User: The target is a histidine phosphatase family protein from Eubacteriales.

Target sequence: MELLLLRHSITPGNLKKQYVGITDQPLAPEGEALAREKRKDMPPVEALWISPMLRCRQTARILFPELEPVEIPDLRECNFGDFEGRTWAEIKDHPAYQAWMGGEQGAALPNGESVAEFYARCRRGFQQVIQQAASLGIQRGAVVAHGGTWMAVLEACGRPKRPFYQWQPKNCSGFRMEVRENPLELRLLEEL

Starting minibinder: SEEDLIKFLKKLLKEIKKNGFKINYQFYMALEGAFEANDFDVEDFGEDDEEMIEMIEDIIEELE

The predicted pose of the binder on its target:
């Protein structure tokens, strides 16, 4: 069984270099155009899972217009808390940002979630996708989520083994993966 | 500004060194944020943490 692991297309926050986690932005016009272009080369899929964020729903609708997605809330991007919608230039000297930058994976931005919490829920959400895909008996599915989602998931189960940041796809891009279970391994077949 | 970026990267590098020269999620997100805000393209962070650290050092040296 194969999965396409895809990042949503471009949002206004992406264009403005803002931290966008749980802030629910639509695609920018540039993002819609990119998704229409990427659709041309998407392999056919039988089932579709999404992060419920609007940017993921809109991307999935453009890429896979004939499929009804299943929403998996645990696939949402990291909650950046008080720094949602801010740029690096605005927050670089903020004491909470500095402390977070020097902290362990249990650290969180104010009113955000810790890296440990974020990783744990992304991995739980992805296990839910795997279980549902196995029960459907499909040959290929697609999952539309976020850059942080794929870094969290593929650090644990991506093959070949890579630093987590090498699993961050560009907007409207991602990975075609072969799913192996017991243990769960996702083996890279193609970059999309 | 370039001066703000240099100052930030030097501080980040000190934190990475304290972390045993290992890049964690917070370091990466801080680095990406800084580079995006300053129009640096970091599509290739290298194969491992040592190559990423060398890239940071090279950028600091180039901007100074």
């Amino acid at each position: 069984m194969e999965l396409l692991l895809l990042r949503h297309s471009i949002t206004p926050g992406n264009l403005k270099k803002q931290y966008v986690g749980i802030t629910d932005q639509p695609l920018a016009p540039e993002g819609e155009a990119l998704a229409r272009e990427k659709r041309k080369d998407m392999p056919p899929v039988e089932a579709l899972w999404i992060s419920p964020m609007l940017r993921c729903r809109q991307t999935a609708r453009i890429l896979f217009p004939e499929l009804e997605p299943v929403e998996i809330p645990d696939l949402r991007e990291c909650n950046f808390g008080d720094f949602e919608g801010r740029t690096w230039a605005e927050i670089k000297d903020h004491p909470a940002y500095q402390a977070w930058m020097g902290g362990e994976q249990g650290a969180a931005l104010p009113n955000g979630e810790s890296v440990a919490e974020f990783y744990a829920r992304c991995r739980r959400g992805f296990q839910q996708v795997i279980q549902q895909a196995a029960s459907l008996g499909i040959q290929r599915g697609a999952v539309v989520a976020h850059g942080g989602t794929w870094m969290a998931v593929l650090e644990a189960c991506g093959r070949p083994k890579r630093p987590f940041y090498q699993w961050q796809p560009k907007n409207c891009s991602g990975f075609r993966m072969e799913v192996r279970e017991n243990p769960l391994e996702l083996r890279l077949l193609e970059e999309l | 500004s370039e001066e703000d970026l240099i100052k930030f990267l030097k501080k980040l590098l000190k934190e990475i060194k304290k972390n045993g020269f290992k890049i964690n999620y917070q370091f990466y997100m801080a680095l990406e944020g800084a580079f995006e805000a300053n129009d640096f393209d970091v599509e290739d962070f290298g194969e491992d943490d040592e190559e990423m650290i060398e890239m940071i050092e090279d950028i600091i040296e180039e901007l100074e």

All structures and binding changes here are computed, and none is confirmed by measurement.

The first candidate is G33->H + A37->Y. Binder G33 only grazes the target's Y19 and W88, while A37 rests against W88. Summarise the predicted consequence for binding.

Model: Enhanced binding is predicted, so this becomes the parent. H33 meets target Y19, and Y37 covers T87, W88 and A89. Binder N38 also reaches W88, though binder E43 loses its salt bridge to K170. The larger rings probably fill vacant space, but neither can be credited alone.

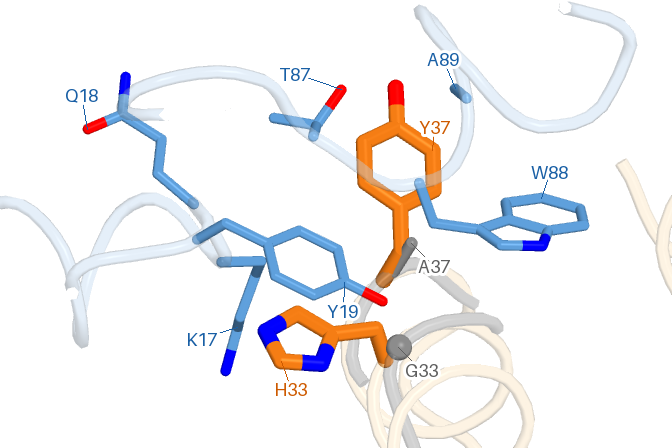
G33->H + A37->Y near target Y19, T87, W88 and A89, with old side chains gray, new ones orange and target residues blue. Each close-up shows one of several predicted models, with close polar atoms joined by dashes; the text goes by what most predictions agree on, which may be fewer bonds.

User: In Y28->F + E32->Q, the tyrosine lies against target M151, F164, Y165 and Q168, and both old residues hydrogen-bond to Q168. Is predicted binding stronger or weaker?

Model: Neither; about equal, so the parent stays. F28 keeps the packing without the hydrogen bond, and Q32 still bonds to Q168. The ring seems to matter more than its hydroxyl.

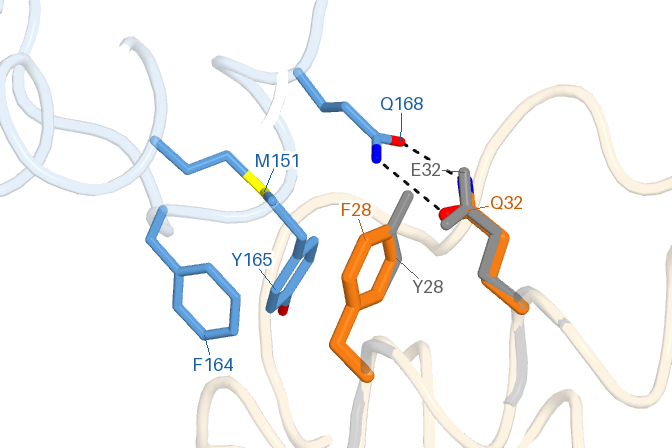
Y28->F + E32->Q beside target M151, F164, Y165 and Q168.

User: Y25 nestles among target V115, F118, Y119 and M151, and D49 hydrogen-bonds to target Y165. What's Y25->F + D49->E likely to do to binding?

Model: Likely nothing, and the parent is kept. F25 holds the same contacts and adds C78, suggesting a pocket content with either ring. E49 loses steady contact, but new bonds from binder G46 and E47 to target Y165 and Q166 may compensate.

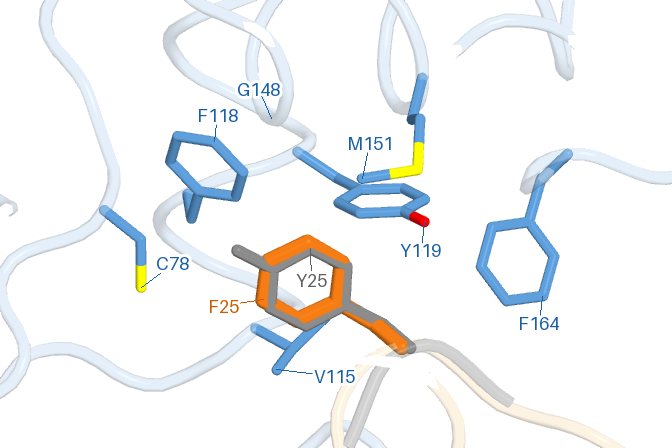
Y25->F among target C78, V115, F118, Y119 and M151.

User: F8 touches target W88, K92, Y97 and M101, and G46's backbone bonds to target Q166. What is the expected effect of F8->Y + G46->I?

Model: It is expected to diminish binding and is dropped. Y8 keeps only W88 and K92, while I46 trades the bond for contact with Y165. The hydroxyl may fit this largely nonpolar site poorly, or the loop may need glycine's flexibility.

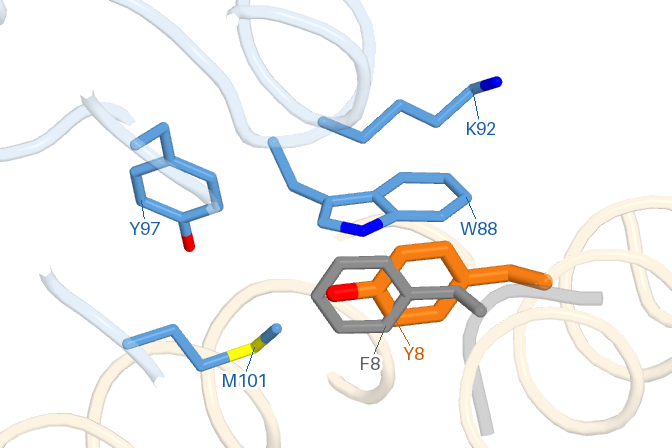
F8->Y beside target W88, K92, Y97 and M101.

User: Take Y25->D + Q26->E. Y25 fills the target's V115 pocket; Q26 touches target W100, M101 and V115 and bonds to E104's backbone. What is the predicted consequence?

Model: Greatly reduced binding in the model, so the parent stands. D25 touches only V115. E26 keeps W100 and V115 but bonds to G106's backbone instead. Replacing a ring with a short, charged group in a hydrophobic pocket is plausibly costly, though E26 may share the blame.

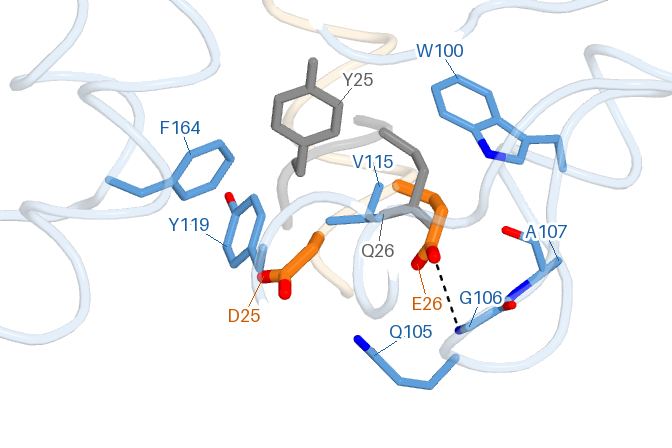
Y25->D + Q26->E near target W100, G106, V115 and Y119.

User: F8->L + G46->A alters the ring beside target W88 and Y97 and the glycine bonded to Q166. Stronger or weaker, as modelled?

Model: Much weaker, and it is discarded. L8 retains W88 and M101 but loses K92 and Y97. A46 keeps its bond, although binder F45 leaves target Y165. Phenylalanine may fit best at 8, but both substitutions there come with the loss of G46, so the cause is unresolved.

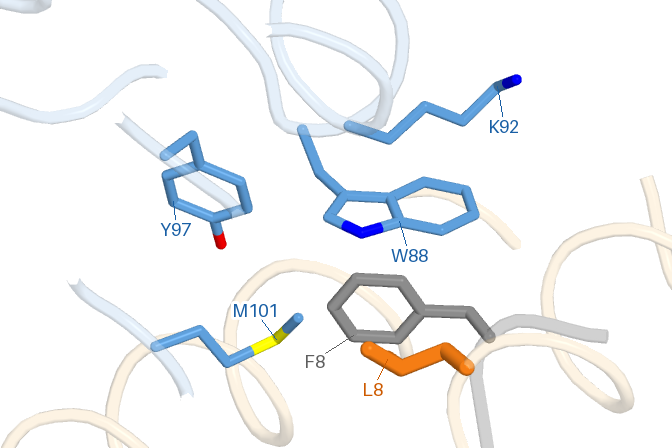
F8->L beside target W88, K92, Y97 and M101.

User: Q26 sits by target W100, M101 and V115, bonding to E104, and D48's backbone bonds to target Y165. What's Q26->T + D48->S likely to do?

Model: Likely nothing; the parent remains. T26 touches W100 and M101 and bonds to W100's backbone, apparently an adequate substitute. S48 keeps its backbone bond, which needs no particular side chain.

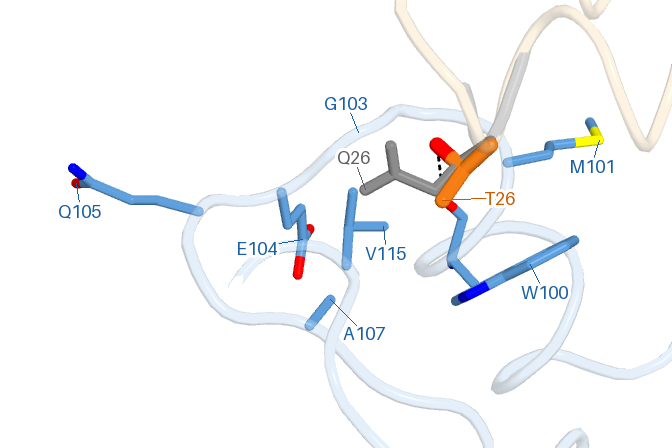
Q26->T near target W100, M101, E104 and V115.

User: Consider I23->V + Y25->F + D48->N + M52->I. I23 touches target F164 and Y165, Y25 occupies the V115 pocket, and D48 and M52 meet Y165. What effect is expected?

Model: No effect on binding is expected, so none is kept. F25 preserves the pocket contacts, V23 and I52 touch Y165, and N48 only brushes it. Some peripheral contacts go and binder E43 regains target K170, so these conservative swaps may simply balance out.

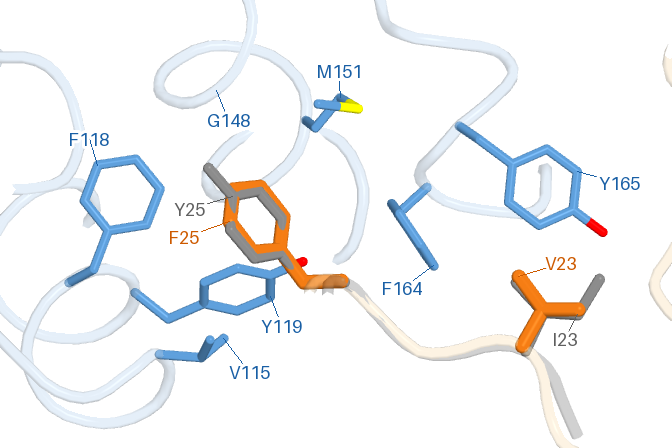
I23->V + Y25->F near target V115, F118, Y119, F164 and Y165.

User: Now I23->V + F27->H + E32->Q + E50->A. I23 contacts target F164 and Y165, F27 skims M101, E32 bonds to Q168, and E50 has no stable partner. Summarise the prediction.

Model: Enhanced binding is predicted, making this the parent. V23 touches only Y165, H27 still skims M101, Q32 keeps its bond, and A50 has no stable partner either. The contacts do not explain the gain, and no single edit can claim it.

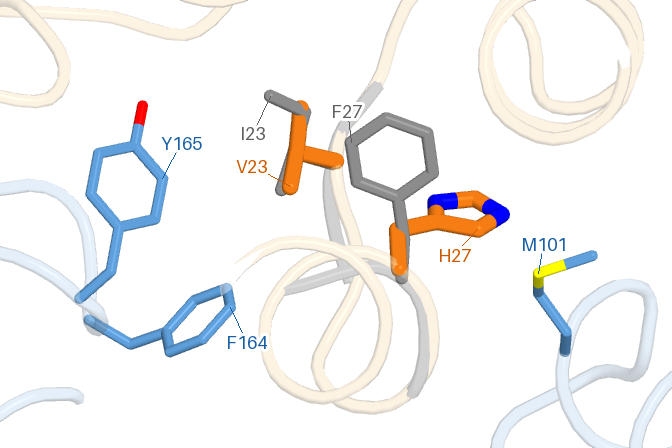
I23->V + F27->H near target M101, F164 and Y165.

User: In L5->S + Y28->D + E36->Y + M52->H, L5 touches target W88, Y28 lies against M151, F164, Y165 and Q168, E36 grazes K17, and M52 meets Y165. Is predicted binding stronger or weaker?

Model: Far weaker, so the parent is retained. The binder cannot be placed reliably, leaving no new contacts to describe. Swapping the ring at 28 for a charge is a plausible cause, but the accompanying edits could also contribute.

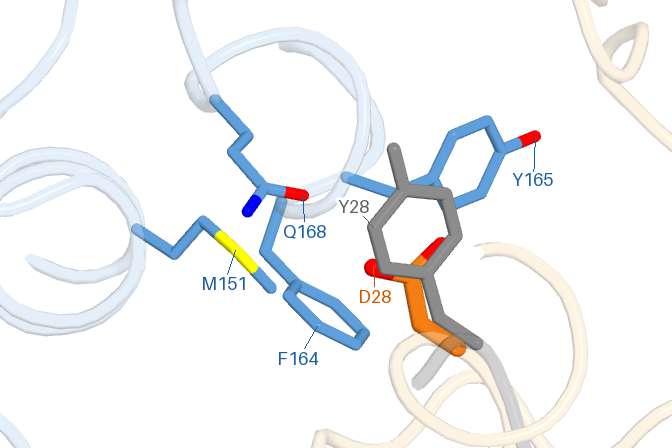
Y28->D with target M151, F164, Y165 and Q168.

User: E15 touches target G102, and D48's backbone bonds to target Y165. What's E15->K + D48->N likely to do?

Model: Likely nothing, leaving the parent in place. K15 adds M101 and a bond to Q98's backbone, while N48 keeps its bond. Binder K11 loses its packing against Q98 and M101, perhaps offsetting the additions.

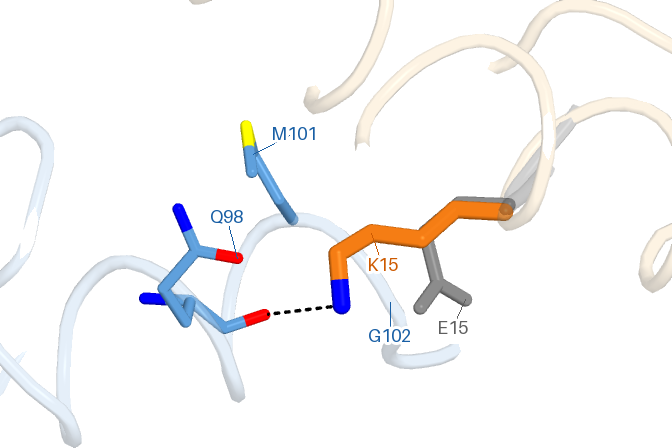
E15->K near target Q98, M101 and G102.

User: K11 touches target Q98 and M101 and bonds to Q98, while E15 meets G102. What is expected of K11->L + E15->K?

Model: No change in binding is expected, and the parent stays. L11 keeps the packing without the bond, while K15 touches M101 and G102 and bonds to Q98's backbone. This edge seems tolerant of different charges.

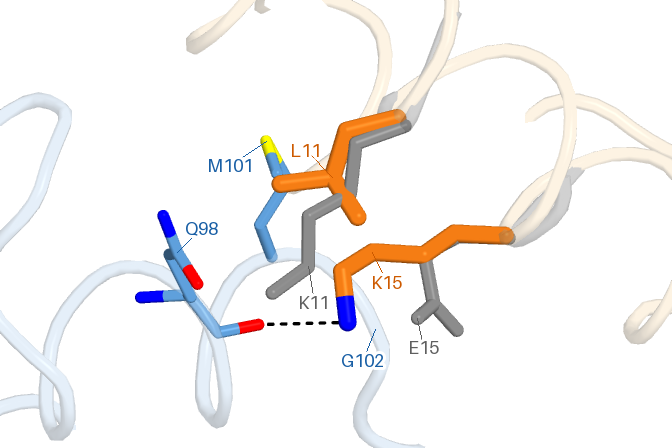
K11->L + E15->K near target Q98, M101 and G102.

User: For F21->G + Y28->F, F21 has no lasting target contact, and Y28 packs around target F164 and bonds to Q168. What is the predicted consequence?

Model: Unaltered binding in the model, so neither is adopted. G21 also stays clear of the target, and F28 keeps the packing. Again the hydroxyl looks dispensable.

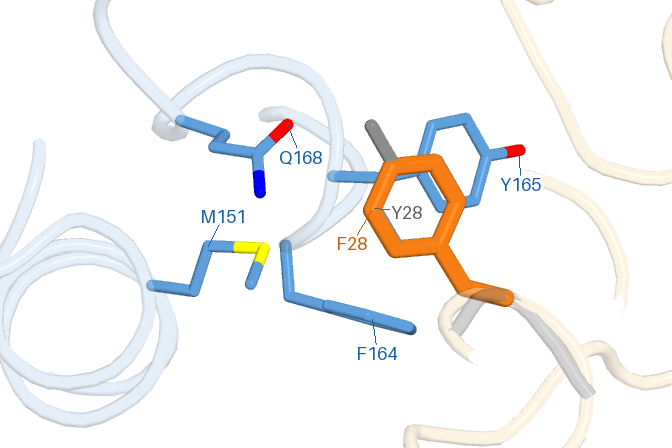
Y28->F beside target M151, F164, Y165 and Q168.

User: In F40->Y + M52->V, F40 has no steady partner and M52 leans on target Y165. Stronger or weaker, as predicted?

Model: Neither; about equal, and the parent holds. Y40 finds no partner, while V52 still reaches Y165, suggesting that a smaller hydrophobic group suffices.

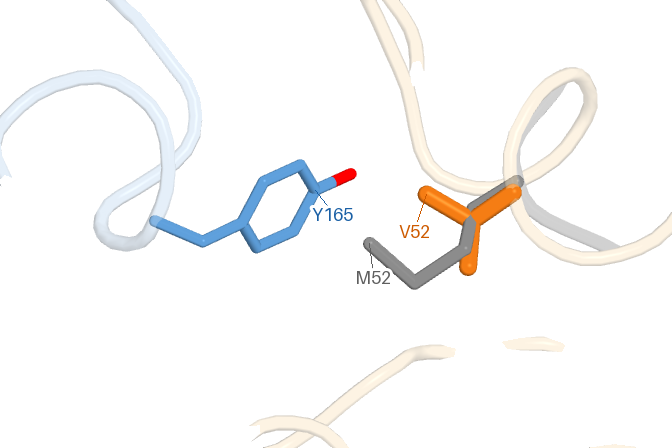
M52->V beside target Y165.

User: L5 contacts target W88, and L12 contacts target M101. What's L5->I + L12->I likely to do?

Model: Likely nothing, so the parent is unchanged. Each isoleucine keeps its contact, probably because it matches leucine in size and hydrophobicity.

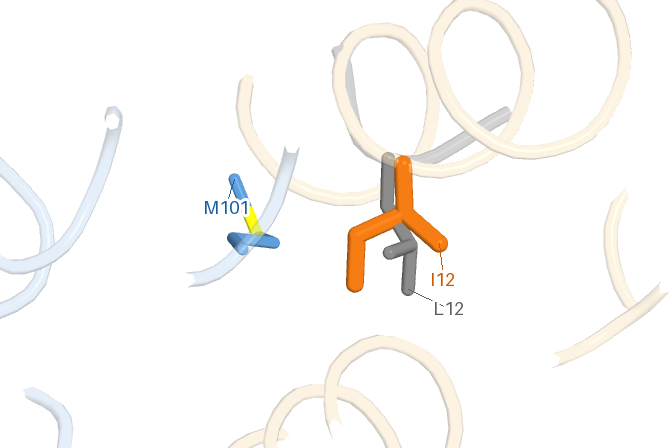
L12->I beside target M101.

User: Which design is best overall?

Model: The one carrying G33->H + A37->Y and I23->V + F27->H + E32->Q + E50->A. It has a confidently modelled interface and is predicted to bind better than the starting design.

Final sequence: SEEDLIKFLKKLLKEIKKNGFKVNYQHYMALQHAFEYNDFDVEDFGEDDAEMIEMIEDIIEELE

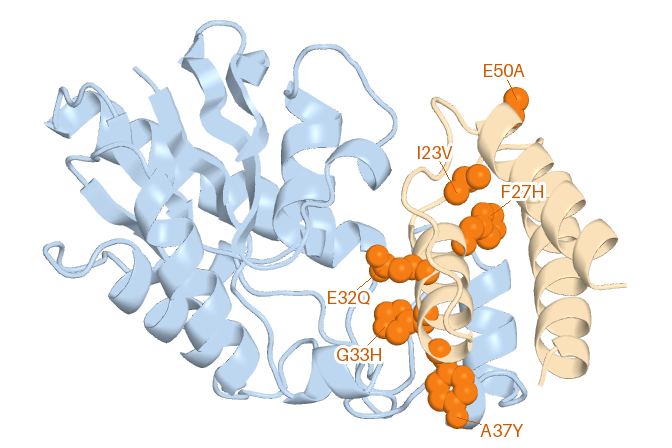
The final complex, with the target pale blue, the binder pale orange and side chains that differ from the start as orange spheres.

User: What does this target want from a binder?

Model: The predictions favor aromatic anchors: tyrosine or phenylalanine at binder 25, against target V115, F118, Y119 and M151, and at 28, against M151, F164 and Y165. They also favor F8 between target W88 and M101, and H33 with Y37 reaching Y19 and W88.

Around these, glutamine or threonine at binder 26 can bond to the target's backbone, and glutamine or glutamate at 32 to Q168. Binder positions 5, 12, 23 and 52 accept similar aliphatic residues, while 11, 15 and 48 tolerate changes in charge.

The predictions argue against acidic replacements at binder 25, 26 and 28, and against replacing F8 and G46. Those losses all come from combined edits, so each position's share remains uncertain.